# Recognizing a DUF35 domain with a helical minibinder

An exposed protein surface poses a double problem: a binder must shield its nonpolar groups from water while accommodating the charges around them. Here the target is a DUF35 domain-containing protein from Candidatus Levybacteria, whose site combines aliphatic and aromatic side chains, many on strands, with acidic and basic neighbors. All structures and outcomes described here are computed, not measured.

Target sequence: MGEVVETDFADKDIFSKKRKIFTSFQIQNLSDIKVGKKYVPFYDGKRAPEFTVISEPESGPLLGKEVPGLWVIIESILDGREIRGPISLSDYGLIPNENGLYCNYAFLVKTEDADKVQLGKLETFPPKKQTPPR

Starting binder, 74 residues: QEYSEEEKIRLSLKIMMKIMMKLLDYQEKIKKNPKIKKKAFKLYDEMMEVVDNNPSDLEKAKKIYKELLKVLAQ

The binder lays its first helix across the target's Trp71, Ile74, Ile83, Pro86 and Ile87, while its second helix meets the target's Asp79 and Arg81. Each mutant is made from the best design so far, initially this starting binder, and is compared with it.

## 1. Binder positions 13, 20 and 27

In silico, the affinity of the Leu13→Ala, Met20→Phe, Gln27→Lys mutant is on par with that of the starting design. Ala13 keeps the target's Trp71 but no longer reaches Leu63 or Pro86, and Lys27 only grazes the target's Leu78, against which glutamine rested. Phe20 retains methionine's partners and adds the target's Phe51. Gains and losses may cancel, and the changes are not kept.

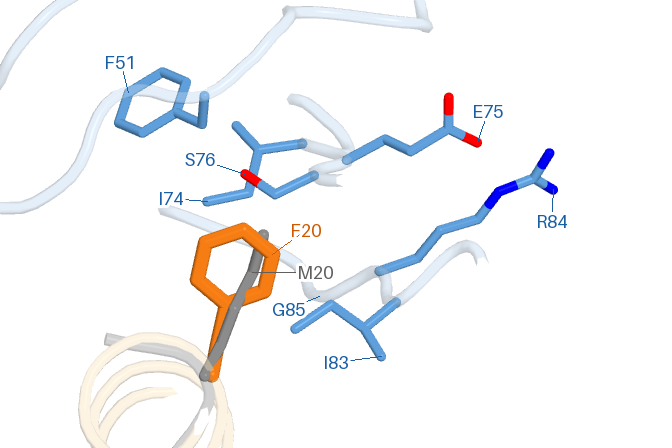
Met20→Phe among the target's Phe51, Ile74 and Ile83, with the old side chain gray, the new one orange and target residues blue. In every panel, a dashed line is a polar contact in that particular model; the text goes by what most predictions agree on, which may be fewer bonds.

## 2. Binder positions 6, 13 and 30

Following Glu6→Arg, Leu13→Asn and Ile30→Lys, the binder is predicted to bind far more weakly. Its pose shifts, and Arg6 trades the target's Glu66 and Pro68 for Trp71. Asn13 loses Trp71 and merely brushes the target's 83–86 stretch, while Lys30 gives up the target's Leu78. Placing polar groups at two nonpolar contacts plausibly costs hydrophobic burial. The starting design stays.

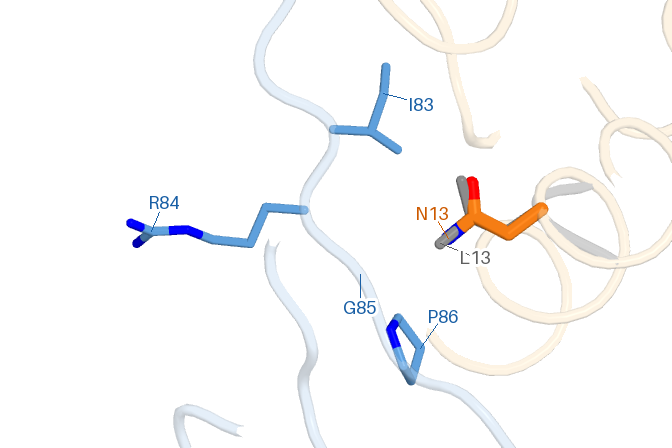
Leu13→Asn near the target's Ile83 through Pro86, with the old binder laid onto the new pose.

## 3. Binder positions 14, 23 and 31

Introducing Lys14→Leu, Leu23→Phe and Lys31→Arg sharply lowers the predicted affinity. The mutant cannot be placed reliably, so only the old contacts offer clues. Lys14 touched the target's Phe9 and formed a salt bridge with Asp91, which leucine cannot do. Leu23 lay against the target's Ile83, where a ring may fit poorly, and Lys31 met the target's Asp79. The mutant is discarded.

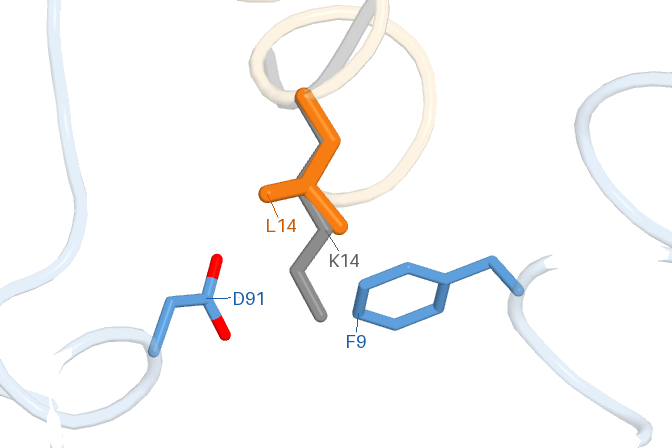
Lys14→Leu beside the target's Phe9 and Asp91, with the mutant laid onto the earlier pose.

## 4. Binder positions 15, 18 and 37

In the model, binding of the Ile15→Leu, Lys18→Ile, Lys37→Gln mutant is impaired. The pose shifts: position 15 loses its faint contact with the target's Val5, and Ile18 finds the target's Gly2. Gln37 hydrogen-bonds to the target's Asp79 where lysine formed a salt bridge, so weaker electrostatic attraction may contribute. The starting design remains.

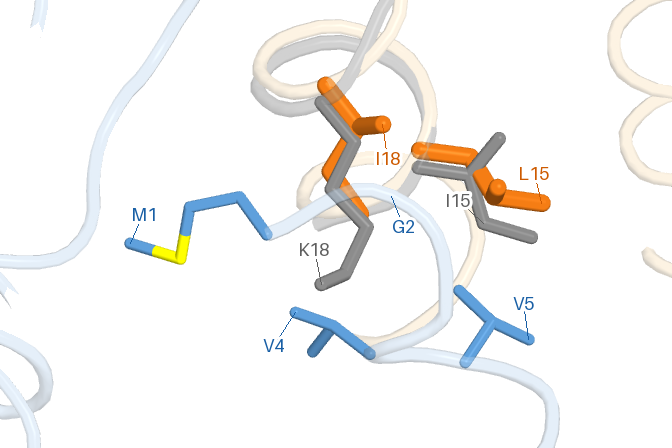
Lys18→Ile and Ile15→Leu near the target's Met1, Gly2, Val4 and Val5.

## 5. Binder positions 27, 44 and 55

The Gln27→Ile, Tyr44→Gln, Pro55→Tyr mutant is expected to bind much less tightly than the best design so far. No dependable arrangement of the complex emerges. Previously, Gln27 met the target's Leu78 and the loop residue Pro55 met its Leu63. Tyr44 lay against the target's Arg81 and Ile83 and hydrogen-bonded to the Arg84 backbone, a dual role that glutamine probably cannot fill. None of the changes is retained.

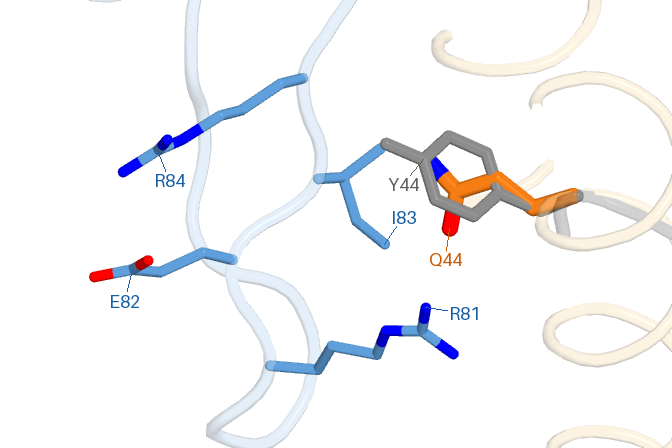
Tyr44→Gln beside the target's Arg81 through Arg84, with the mutant laid onto the earlier pose.

## 6. Binder positions 5, 13 and 17

With Glu5→Arg, Leu13→Ala and Met17→Leu, the computed affinity improves over the starting design. Glu5 had no stable partner, whereas Arg5 forms a salt bridge with the target's Glu66. Ala13 again keeps only the target's Trp71, and Leu17 holds the target's Ile87 while adding Tyr43. The binder's Arg10 also gains a hydrogen bond to the backbone of the target's Pro68. Charge pairing and a closer nonpolar fit may both help, though neither is tested alone. This becomes the best design so far.

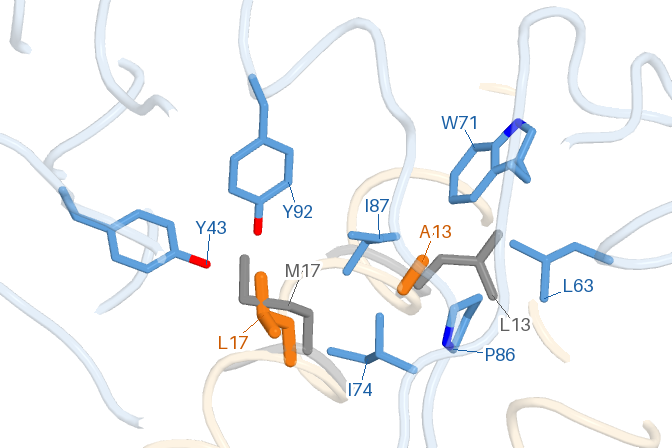
Leu13→Ala and Met17→Leu near the target's Tyr43, Trp71, Pro86 and Ile87.

## 7. Binder positions 10, 20, 25 and 48

Following Arg10→Lys, Met20→Phe, Asp25→Glu and Met48→Gln, the binder is predicted to bind more strongly. Lys10 loses arginine's backbone hydrogen bond but preserves the salt bridge to the target's Glu98. Positions 25 and 48 remain marginal. Phe20 keeps the target's Ile74, Ile83 and Arg84 and adds Phe51, Glu75 and Ser76, while the binder's Met21 gains the target's Tyr43 and Phe51.

Fuller coverage of this largely nonpolar patch is a reasonable explanation, although Phe20 brought no net gain alongside the other changes in mutant 1. All four changes are carried forward in the new best design so far.

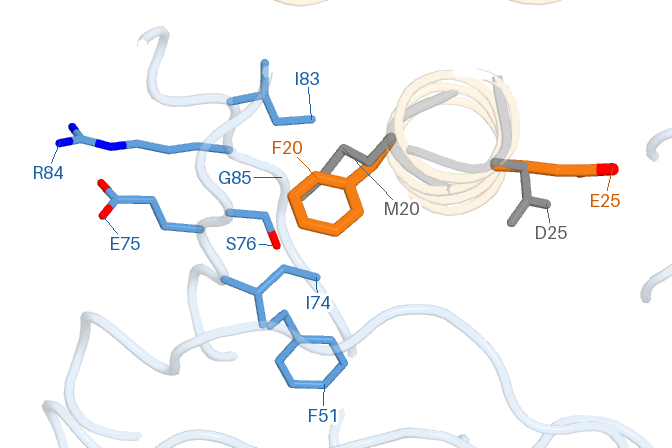
Met20→Phe among the target's Phe51, Ile74, Ser76 and Ile83.

## 8. Binder positions 9, 24, 25 and 66

Introducing Ile9→Leu, Leu24→Phe, Glu25→Asp and Lys66→Tyr greatly reduces the modelled affinity. Leu9 keeps the target's Glu66 and Val67, and positions 25 and 66 hardly engage. Phe24 extends leucine's contacts to the target's Ile77 and Leu78, but the binder's Phe20 and Met21 both lose the target's Phe51. The added ring may pry its neighbors away. Mutant 7 stays.

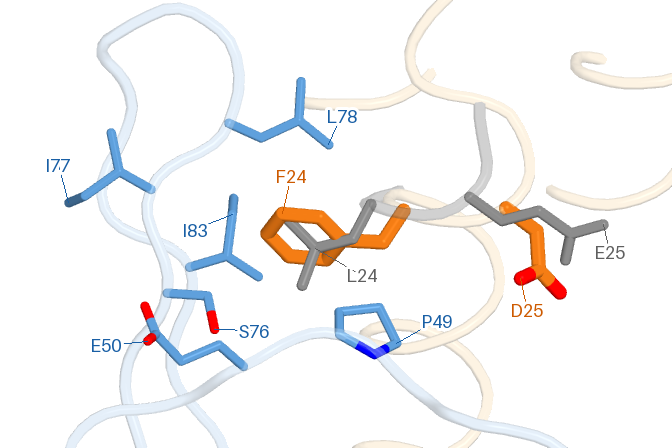
Leu24→Phe and Glu25→Asp near the target's Pro49, Ser76, Leu78 and Ile83.

## 9. Binder positions 9, 18 and 23

The predicted binding of the Ile9→Ser, Lys18→Arg, Leu23→Phe mutant is severely impaired. In a different pose, Arg18 keeps the target's Phe9 and adds salt bridges to its Glu6 and Asp91. However, Ser9 loses the target's Glu66 and Val67, and Phe23 loses its Ile83. The new ion pairs apparently cannot compensate for the lost packing, and the changes are dropped.

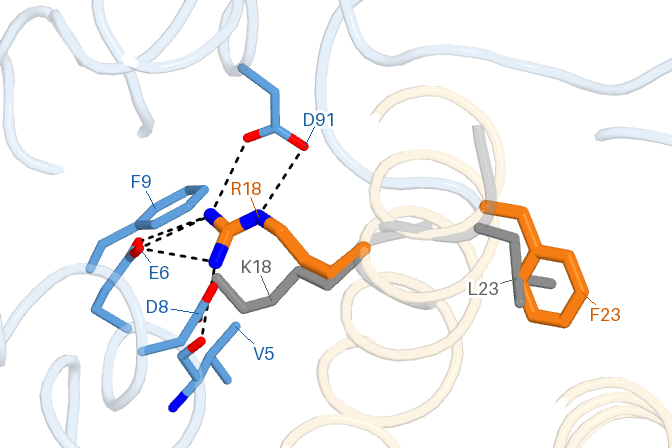
Lys18→Arg and Leu23→Phe with the target's Glu6, Phe9 and Asp91, the old binder laid onto the new pose.

## 10. Binder positions 17, 20, 44 and 45

The Leu17→Met, Phe20→Glu, Tyr44→His, Asp45→Pro mutant is expected to bind far less tightly than mutant 7. Its position on the target is uncertain. Met17 replaces the leucine that met the target's Ile87, and Glu20 would bring a charge into the patch that phenylalanine covered. His44 lacks tyrosine's reach, while Pro45 removes a salt bridge to the target's Arg81 and may distort the second helix. Any of these could contribute, and none is kept.

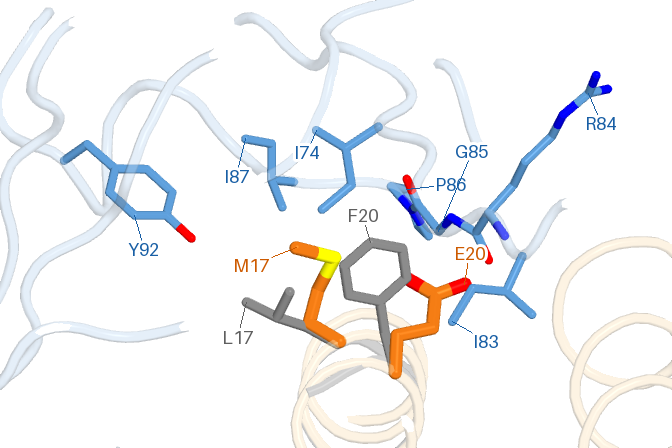
Phe20→Glu and Leu17→Met near the target's Ile74, Ile83 and Ile87, with the mutant laid onto the earlier pose.

## 11. Binder positions 10, 44 and 62

In silico, the affinity of the Lys10→Glu, Tyr44→Asp, Lys62→Met mutant declines relative to the best design so far. Charge reversal at position 10 removes the salt bridge to the target's Glu98. Asp44 only skims the target's Arg81 and Ile83 and lacks tyrosine's backbone hydrogen bond. Met62 gains the target's Val4, apparently too little to offset these losses. Mutant 7 is retained.

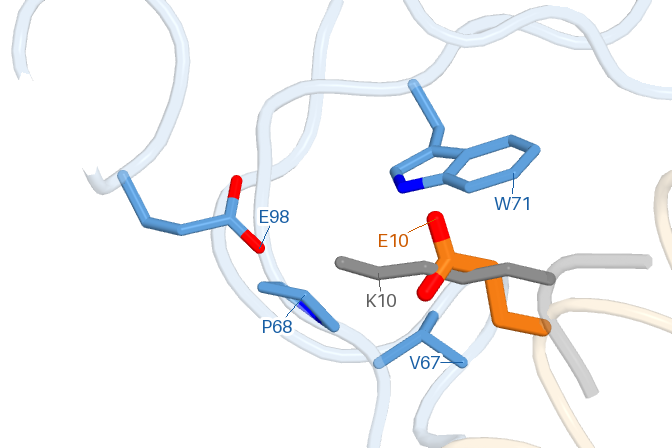
Lys10→Glu near the target's Val67, Pro68, Trp71 and Glu98.

## 12. Binder positions 6, 12, 14 and 21

Following Glu6→Lys, Ser12→Ile, Lys14→Pro and Met21→Phe, the binder is predicted to bind much more weakly. Lys6 removes a like-charge approach to the target's Glu98 and moves from Pro68 to Glu66. Phe21 exchanges the target's Tyr43 for Pro41, while Ile12 and Pro14 have no lasting partners. These contacts explain little, but proline lacks an amide hydrogen and may disrupt the main binding helix. The mutant is set aside.

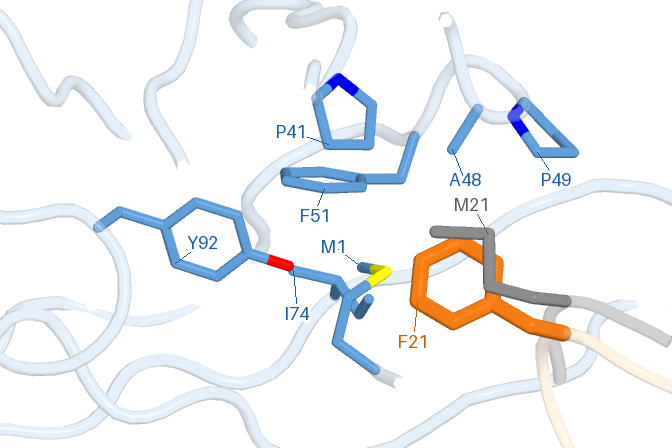
Met21→Phe near the target's Pro41, Pro49 and Phe51.

## 13. Binder positions 37, 44 and 62

Introducing Lys37→Ile, Tyr44→Glu and Lys62→Glu steeply lowers the computed affinity. No trustworthy binding geometry results. Ile37 cannot maintain lysine's salt bridge to the target's Asp79, and Glu44 lacks the ring that covered the target's Arg81 and Ile83. Lys62 had no regular partner, so the loss of two anchors on the second helix seems the likelier cause. Mutant 7 stands.

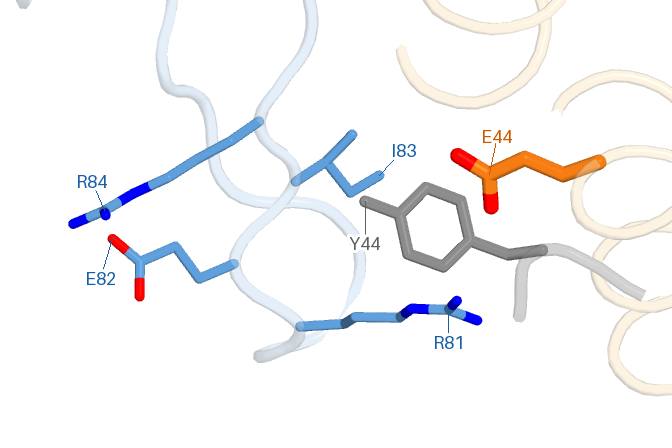
Tyr44→Glu beside the target's Arg81 through Arg84.

## 14. Binder positions 15, 44 and 58

In the model, binding of the Ile15→Leu, Tyr44→Arg, Leu58→Phe mutant is greatly impaired. The binder adopts another pose, in which Leu15 reaches the target's Val5 and position 58 remains unengaged. Arg44 loses all of tyrosine's contacts, possibly repelled by the target's Arg81 and Arg84. Since neutral and acidic replacements also accompany losses, the missing tyrosine may matter more than the charge. The changes are not adopted.

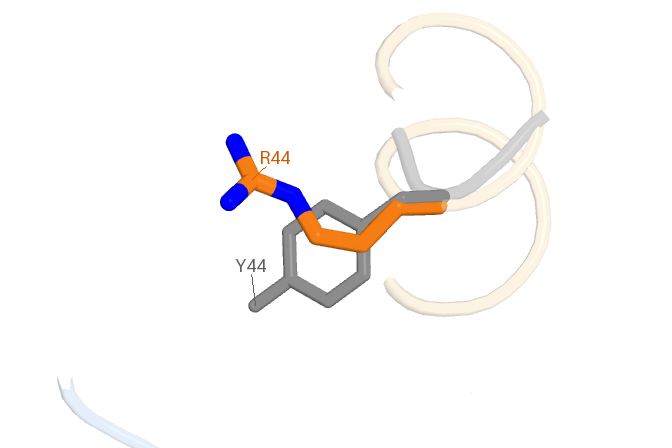
Tyr44→Arg, with the old binder laid onto the new pose and no target residue close enough to draw.

## 15. Binder positions 6, 13 and 17

The Glu6→Leu, Ala13→Glu, Leu17→Gln mutant is predicted to bind much less tightly than the best design so far. Leu6 moves from the target's Pro68 to Glu66. Glu13 puts a carboxylate against the target's Trp71, and Gln17 keeps the target's Ile87 while hydrogen-bonding to Asp91 and the Ser88 backbone. The binder's Met21 loses the target's Tyr43 and Pro49. Stripping water from the new polar groups may cost more than their bonds return. Mutant 7 remains.

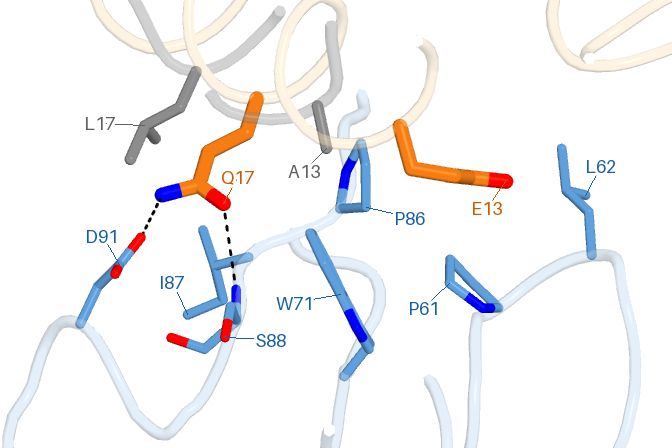
Leu17→Gln and Ala13→Glu near the target's Trp71, Ile87, Ser88 and Asp91.

## 16. Binder positions 13, 17, 20 and 25

With Ala13→Leu, Leu17→Met, Phe20→Met and Glu25→Asp, the computed affinity falls far below that of mutant 7. All four changes restore starting residues. Leu13 touches more of the target than alanine did, Met17 keeps the target's Ile87, and Asp25 stays peripheral. However, Met20 loses the target's Phe51, Glu75 and Ser76, and the binder's Arg5 loses its salt bridge. The earlier combination may seat the helix better as a whole, and it is kept.

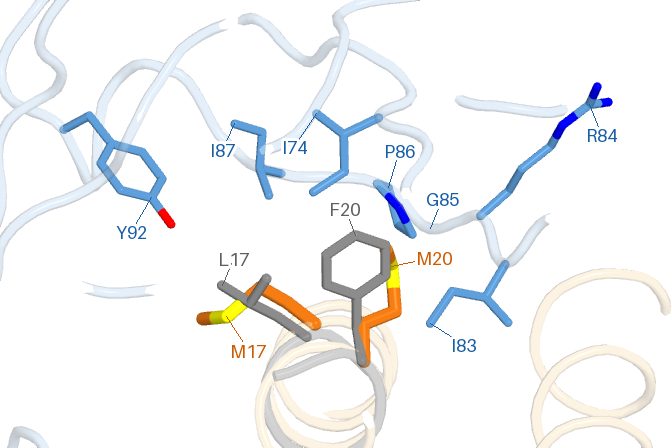
Phe20→Met and Leu17→Met near the target's Ile74, Ile83, Pro86 and Ile87.

## What this target wants from a binder

The best design overall is mutant 7, which has a confidently modelled interface and is predicted to bind far better than the starting design.

Final binder: QEYSREEKIKLSAKIMLKIFMKLLEYQEKIKKNPKIKKKAFKLYDEMQEVVDNNPSDLEKAKKIYKELLKVLAQ

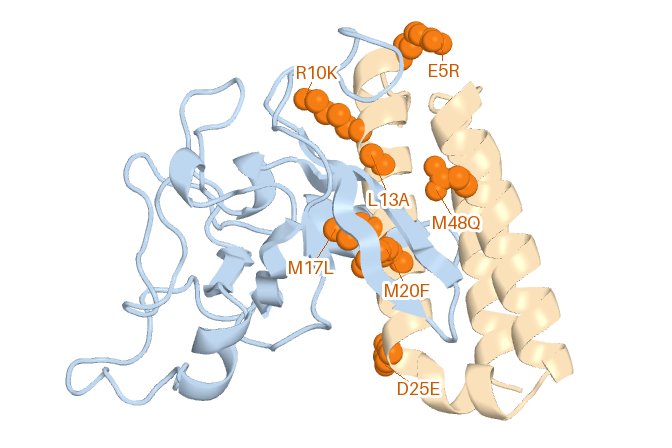
The final complex, with the target pale blue, the binder pale orange and side chains that differ from the start as orange spheres.

The predictions favor a nonpolar face on the binder's first helix: small Ala13 against the target's Trp71, Leu17 against Ile87, and aromatic Phe20 with flexible Met21 over the patch around Phe51. Aliphatic side chains at binder positions 9, 23 and 24 complete this face. On the second helix, they favor Tyr44, which offers both a ring and a hydrogen bond. Around this core, the binder's Arg5, Lys10, Lys37 and Asp45 pair with the target's Glu66, Glu98, Asp79 and Arg81, respectively.

The predictions disfavor polar side chains at binder positions 9, 13, 17 and 20, phenylalanine at 23 or 24, proline within the binding helices, and loss of Tyr44 or the flanking salt bridges. Because every mutant combines several changes, these preferences are inferences about residues acting together.